Client: Which surface does the binder cover? My target is a nucleotide-binding UspA family universal stress protein from Niveibacterium.

Target sequence: MKILLATDGSAASLAAIDALLRALSFFAAPPALTLVTVHNPVPMTFATRHIESSALDRYYSDEGRIALAPAASRLRAAGLSFDEQVLVGQPAETIVAYAVDRGCDWIWLGARGHSVLEKVLVGSVAARVVQLAHCPVMVAR

Starting binder, a 63-residue minibinder: MFRKLLNLEIPEQVLEDFDVYGFFTDEEAEELIEEFKDDYDVEVEPSNNPKYPGMKFVIIRKK

Predicted structure:
């Protein structure tokens, strides 16, 4: 069983990781885990069009490491093996495309991201992933 | 205990913290209703997604 775990480092996304960890001993076999974060592309404007691609790559890598770190720390502390990936693109579309590429059986998300009001039950990224995905999507409450 | 999501076996403990969403065939959706209806709310709608025409959009939430 292959699970894609998407995180932006938000409390909601980490709740999904914690929920997985609470359920882990009930799995018949340890799931294969891929932990991803997706960064929107930096817009090419007058202010940014002169930036070298290597500088953008470092920026995305650094931002991705920050976003992945809390979830990765939790998974490592639990003794789990997993792959990590920083991706650049439109979040929901990129999550689904990567899940297809990796042959994932499930996509697991938190219901909300950093910028979603607490009264909103499902954030825009999760809502779009559930509409696009080829496989079942698990949304943590 | 496990719940059957088609070819996947899900620990019931996972379903305590997660809602399940997906696109399924008519036959698959009927199997999911029978598997989950007693303990879960199962919502089934025709797919509005052009990528999955003729399928059902299924939502499973704990009651």
């Amino acid at each position: 069983m292959k699970i894609l775990l998407a995180t932006d480092g938000s409390a909601a996304s980490l709740a999904a990781i914690d929920a997985l960890l609470r359920a882990l001993s009930f799995f018949a076999a340890p799931p294969a885990l891929t932990l991803v974060t997706v960064h929107n592309p930096v817009p090419m404007t007058f202010a940014t069009r002169h930036i070298e691609s290597s500088a953008l790559d470092r920026y995305y890598s650094d931002e991705g490491r920050i976003a992945l770190a809390p979830a990765a720390s939790r998974l490592r502390a639990a003794g789990l093996s997993f792959d990590e990936q920083v991706l650049v693109g439109q979040p929901a579309e990129t999550i689904v495309a990567y899940a297809v590429d990796r042959g994932c059986d499930w996509i697991w998300l938190g219901a909300r991201g950093h910028s979603v009001l607490e009264k909103v039950l499902v954030g825009s990224v999760a809502a779009r992933v559930v509409q696009l995905a080829h496989c079942p999507v698990m949304v943590a409450r | 205990m496990f719940r059957k999501l088609l070819n996947l076996e899900i620990p019931e403990q996972v379903l305590e913290d997660f809602d399940v969403y997906g696109f399924f065939t008519d036959e698959e959706a009927e199997e999911l209703i029978e598997e989950f209806k007693d303990d879960y709310d199962v919502e089934v709608e025709p797919s509005n997604n052009p990528k999955y025409p003729g399928m059902k959009f299924v939502i499973i939430r704990k009651k």

Consultant: It covers the target's last strand, around Val137 to Ala140, neighboring Trp106 and Trp108, and the flanking helices and loops. All structures and binding outcomes here are computed, and none has been tested experimentally.

Client: What does Y21M+F24L do to the starting binder?

Consultant: It is a far poorer predicted binder. Met21 keeps the tyrosine's backbone pairing with target Val137 and packing against Val130 and Val139, and also reaches Val122. Leu24, however, loses the phenylalanine's contact with target Pro136. Either lost ring could be responsible.

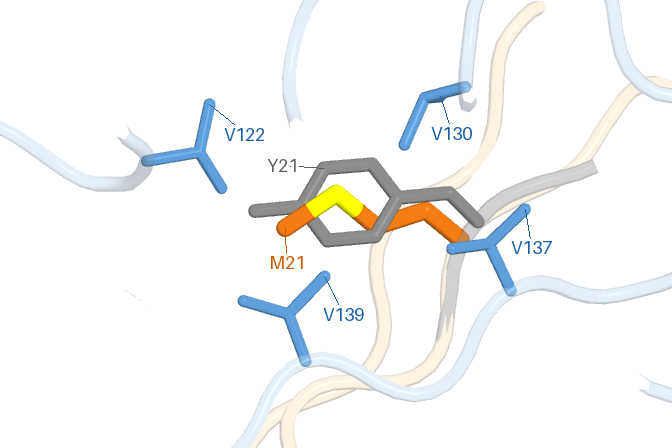
Y21M beside target Val122, Val130, Val137 and Val139, with the old side chain gray, the new orange and target residues blue. The close-ups each come from a single predicted structure, whose polar contacts are dashed; the discussion ignores those that don't recur across predictions.

Client: And D17Y+F18Q?

Consultant: The calculation disfavors it. Tyr17 still touches target Arg22 but cannot form the aspartate's salt bridge. Gln18 puts a polar amide into the hydrophobic patch around target Trp108 and Met138, losing Ala16 and Val139. Both changes plausibly cost something.

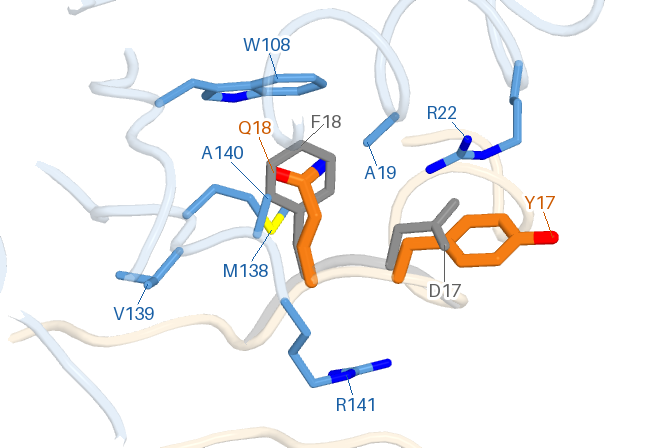
D17Y+F18Q with target Ala19, Arg22, Trp108 and Met138 through Arg141.

Client: What about L6G?

Consultant: It is predicted to boost binding, and becomes the parent. Neither residue steadily touches the target at this loop position, though binder Leu8 gains contact with target Pro136. Glycine's flexibility may let the neighboring strands settle better.

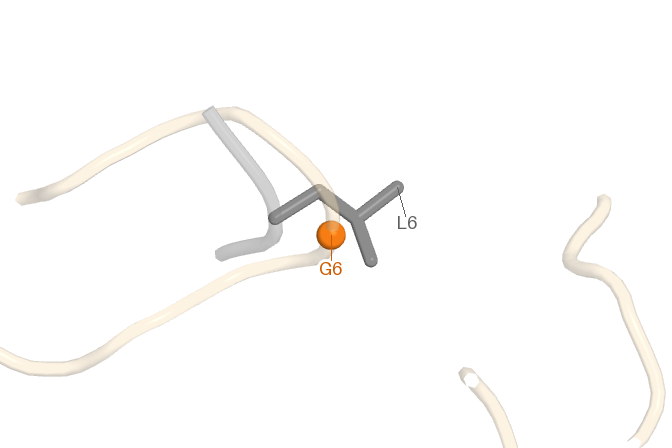
L6G, with no target residue near enough to draw.

Client: How does Y21V compare with that parent?

Consultant: It is predicted to bind more weakly. Valine preserves the strand pairing and contact with target Val130 but no longer reaches Val139. Binder Ile59 picks up target Leu117, yet the site apparently prefers a larger side chain at 21.

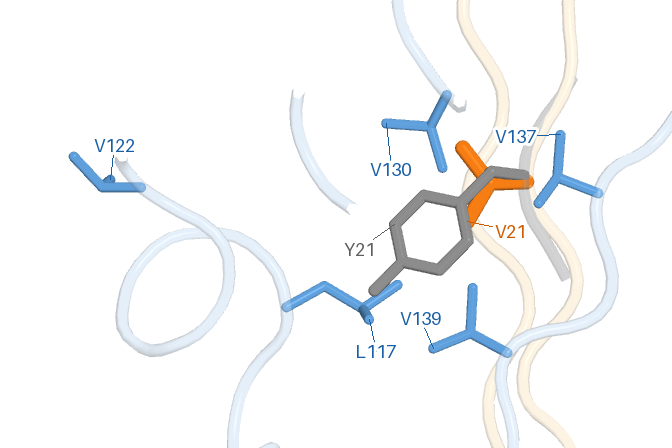
Y21V among target Leu117, Val122, Val130, Val137 and Val139.

Client: And I10F+F23H?

Consultant: This mutant is favored by the calculation, and both mutations carry forward. Phe10 lies against target Trp106, as isoleucine did, now offering an aromatic face. His23 keeps the packing against target Gln131 and adds hydrogen bonds to the backbone of Val130 and Gln131. Either mutation could supply the gain.

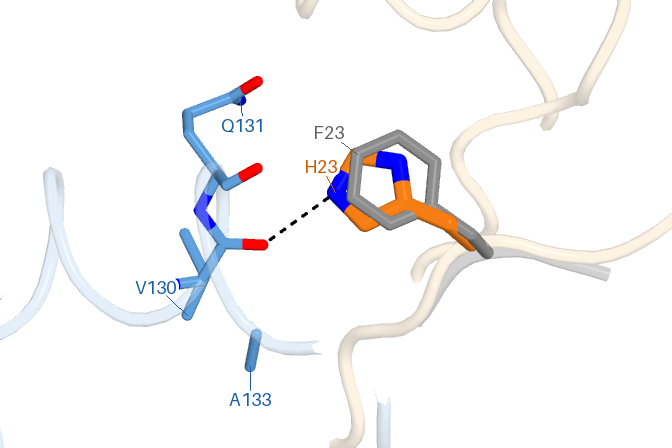
F23H near target Val130, Gln131 and Ala133.

Client: What happens with D17E?

Consultant: Predicted binding is essentially unchanged, so the parent stays. The longer acid retains the salt bridge to target Arg22, packing against Ala19 and backbone pairing with Arg141. Either length seems to fit.

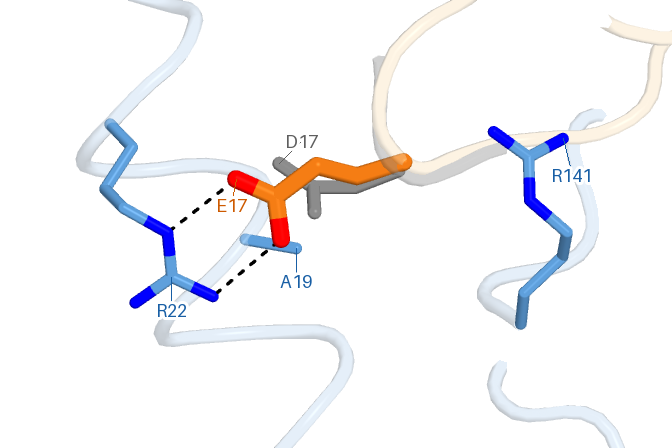
D17E with target Ala19, Arg22 and Arg141.

Client: And D17L+Y21E?

Consultant: The pair is predicted to diminish binding greatly. Leu17 rests against target Arg22 without the salt bridge. Glu21 keeps the tyrosine's contacts but places a charge against target Val130 and Val139, where shedding its water is probably costly. Their separate effects are unresolved.

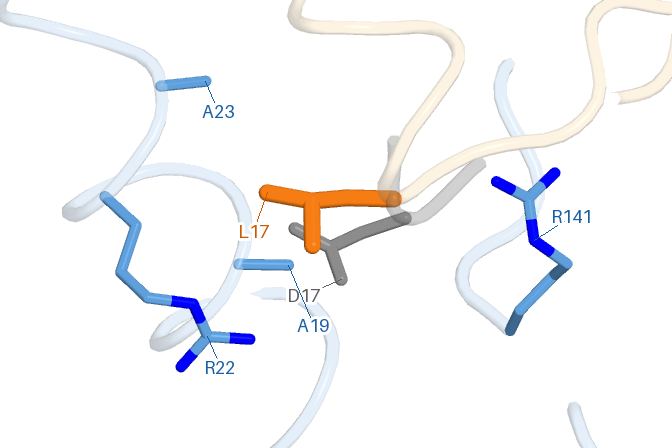
D17L beside target Ala19, Arg22, Ala23 and Arg141.

Client: What about L8D+H23F?

Consultant: The calculation finds little difference, and the parent stands. Asp8 touches target Met1 and Trp106, as leucine did. Restoring Phe23 removes the histidine's hydrogen bonds while still covering target Gln131. Those bonds therefore look dispensable, unless Asp8 compensates.

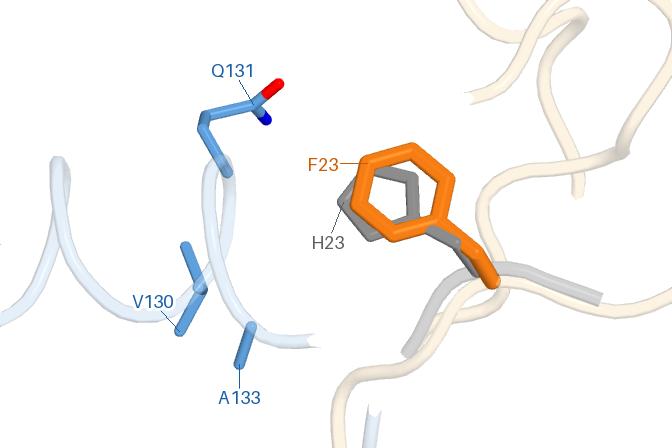
H23F near target Val130, Gln131 and Ala133.

Client: And L8V+E16V?

Consultant: That is a poorer predicted binder. Val8 stays against target Trp106 and exchanges Met1 for Asp105, while Val16 keeps the backbone hydrogen bond to target Arg141. The contacts offer no clear explanation, though valine generally suits a helical position such as 16 poorly.

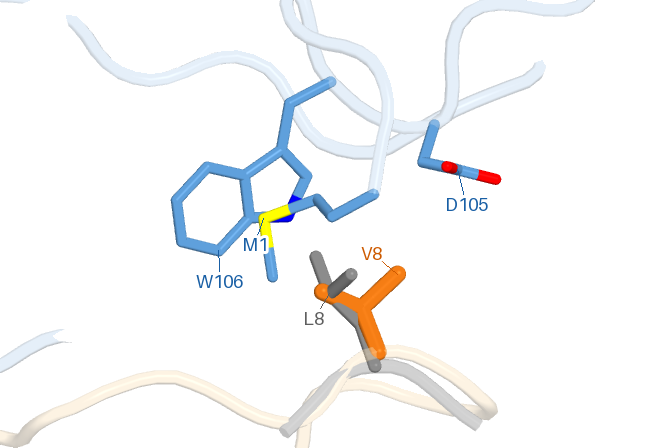
L8V with target Met1, Asp105 and Trp106.

Client: How does Q13E fare?

Consultant: It is level with the parent in predicted binding and is not kept. Both side chains lie against target Phe26 from the binder's first helix, so their similar shape seems to matter more than charge.

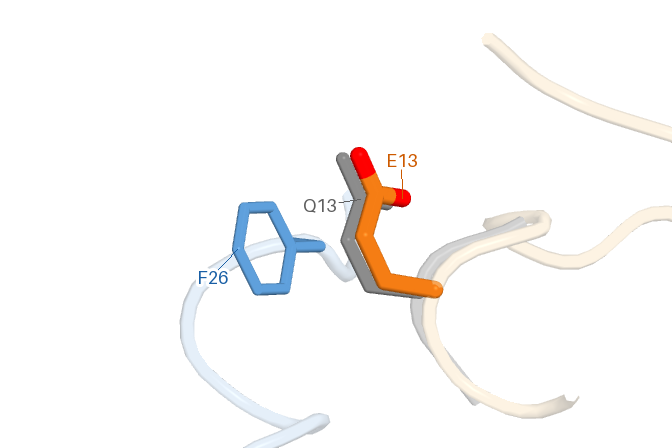
Q13E against target Phe26.

Client: And P11S+V20F?

Consultant: The mutant is predicted to bind more weakly. Ser11 keeps target Phe26 but loses Phe27, which proline also covered. Phe20 adds target Pro136 to valine's contact with Met138, while binder Leu5 loses Pro136 and Val14 loses Phe27. Crowding by the ring or loss of proline's rigidity could explain this.

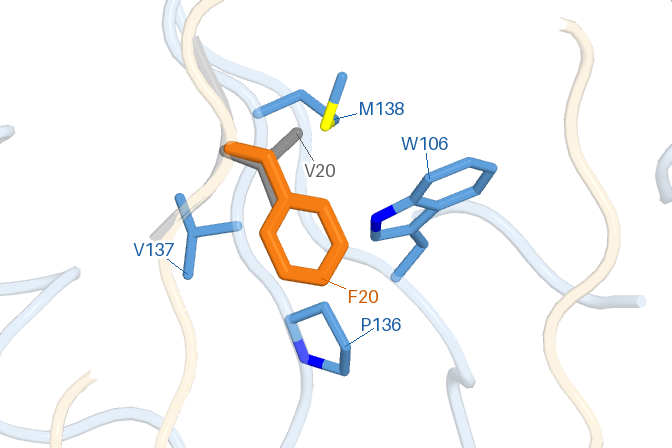
V20F beside target Trp106, Pro136, Val137 and Met138.

Client: What about F18I+Y52F?

Consultant: It is predicted to bind more tightly and becomes the parent. Ile18 gives up target Ala16 and Ala19 but keeps Trp108 and Met138 through Ala140, and its branched shape suits a strand. Phe52, in a loop, still packs against target Leu132, Ala133 and His134 without the tyrosine's hydrogen bonds to their backbone. The gain comes despite lost contacts, and neither mutation can be credited alone.

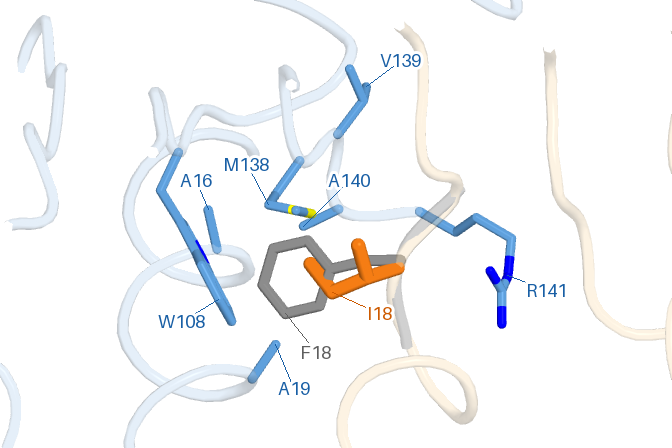
F18I among target Ala16, Ala19, Trp108 and Met138 through Arg141.

Client: And F2Y+K51L?

Consultant: It is disfavored by the calculation. Tyr2 swaps packing against target Ala28 for hydrogen bonds to the backbone of Phe26 and Ala28. Leu51 settles against target Leu132, which lysine only grazed. Elsewhere, binder Leu5, Leu8 and His23 lose packing contacts, which may outweigh those additions.

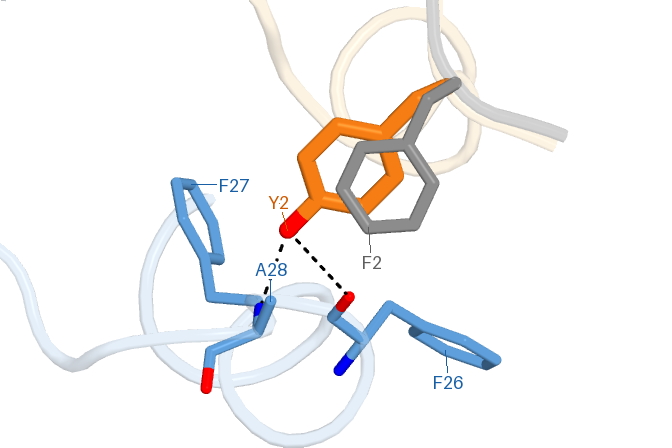
F2Y beside target Phe26, Phe27 and Ala28.

Client: What does E9A+K62R do?

Consultant: Predicted binding holds steady, and the parent remains. Position 9 only brushes target Met1 with either residue. Arg62 brings a positive charge close to target Arg141, which lysine hardly touched, without an evident penalty. Both positions look peripheral.

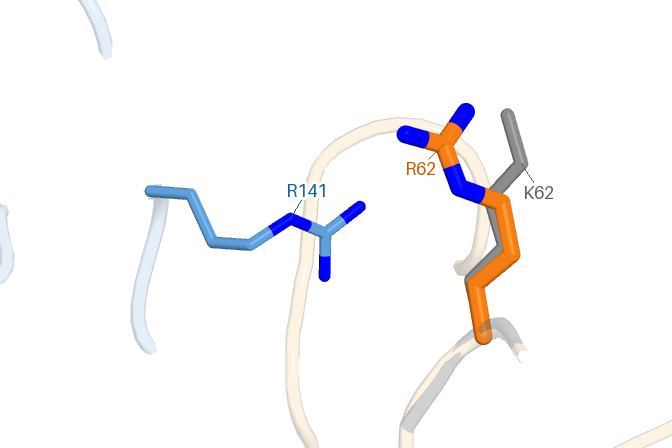
K62R near target Arg141.

Client: And L5M+L8K?

Consultant: The calculation rates it about equal, so neither mutation is kept. Met5 retains target Pro136 but loses Trp106. Lys8 preserves leucine's contacts and adds a salt bridge to target Asp105. The changes may cancel, or the bridge may contribute little.

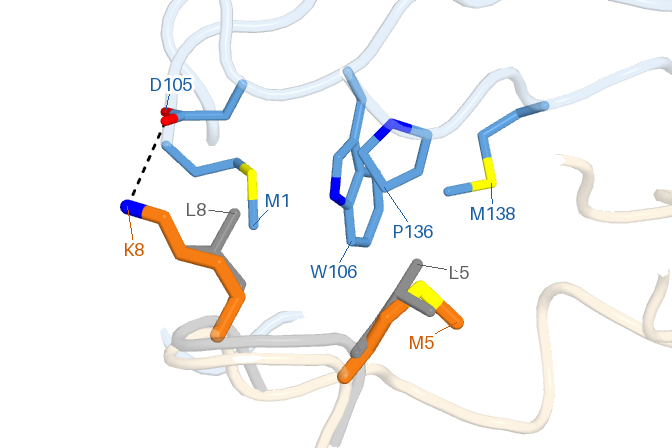
L5M+L8K with target Met1, Asp105, Trp106, Pro136 and Met138.

Client: What about F57E?

Consultant: It is predicted to diminish binding. Phe57, on another binder strand, packs against target Val130, whereas glutamate scarcely reaches it. Replacing the ring with a charge probably leaves this hydrophobic spot poorly covered.

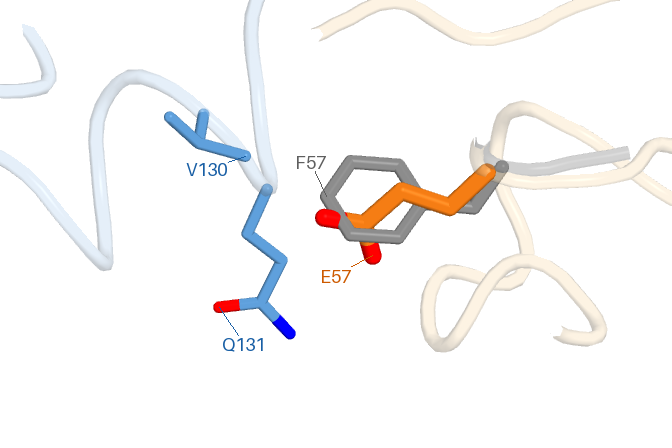
F57E near target Val130 and Gln131.

Client: Which design comes out best overall?

Consultant: The one carrying L6G+I10F+F18I+F23H+Y52F, a far better predicted binder than the start, with a confidently modelled interface.

Final sequence: MFRKLGNLEFPEQVLEDIDVYGHFTDEEAEELIEEFKDDYDVEVEPSNNPKFPGMKFVIIRKK

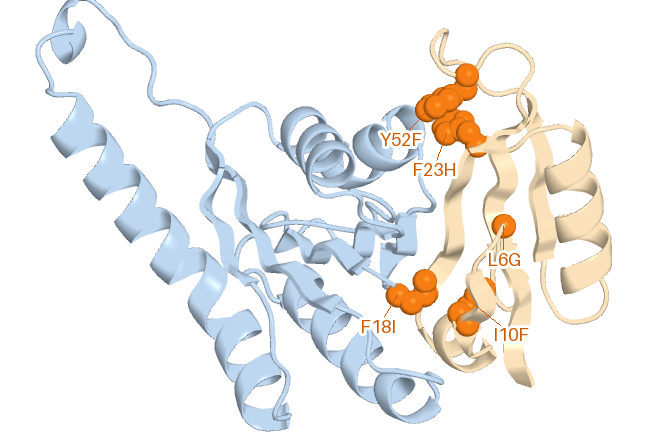
The final complex, with the target pale blue, the binder pale orange and side chains changed from the start as orange spheres.

Client: So what does this target want from a binder?

Consultant: The predictions favor backbone pairing from binder positions 17, 19 and 21 to target Arg141, Val139 and Val137, surrounded by hydrophobic packing. That means Tyr21 across target Val130 and Val139, Phe57 against Val130, and a nonpolar residue such as Ile18 over Trp108 and Met138. They also favor an acid at binder 17 facing target Arg22, although the mutants that remove it carry other changes. Binder Asp19 forms a salt bridge with target Arg141 but is never varied.

Around that core, the preferred design has Gly6 in its loop, Phe10 on target Trp106, Pro11 on Phe26 and Phe27, and Phe52 on Leu132, with support for the phenylalanines coming from paired mutations. Binder positions 9, 13, 23 and 62 appear tolerant of the changes tried.

The predictions argue against shrinking Tyr21 or putting charge against the target's valines and, less certainly, against a polar residue at binder 18 or a bulky one at 20. Extra hydrogen bonds or salt bridges at the rim do not reliably improve predicted binding.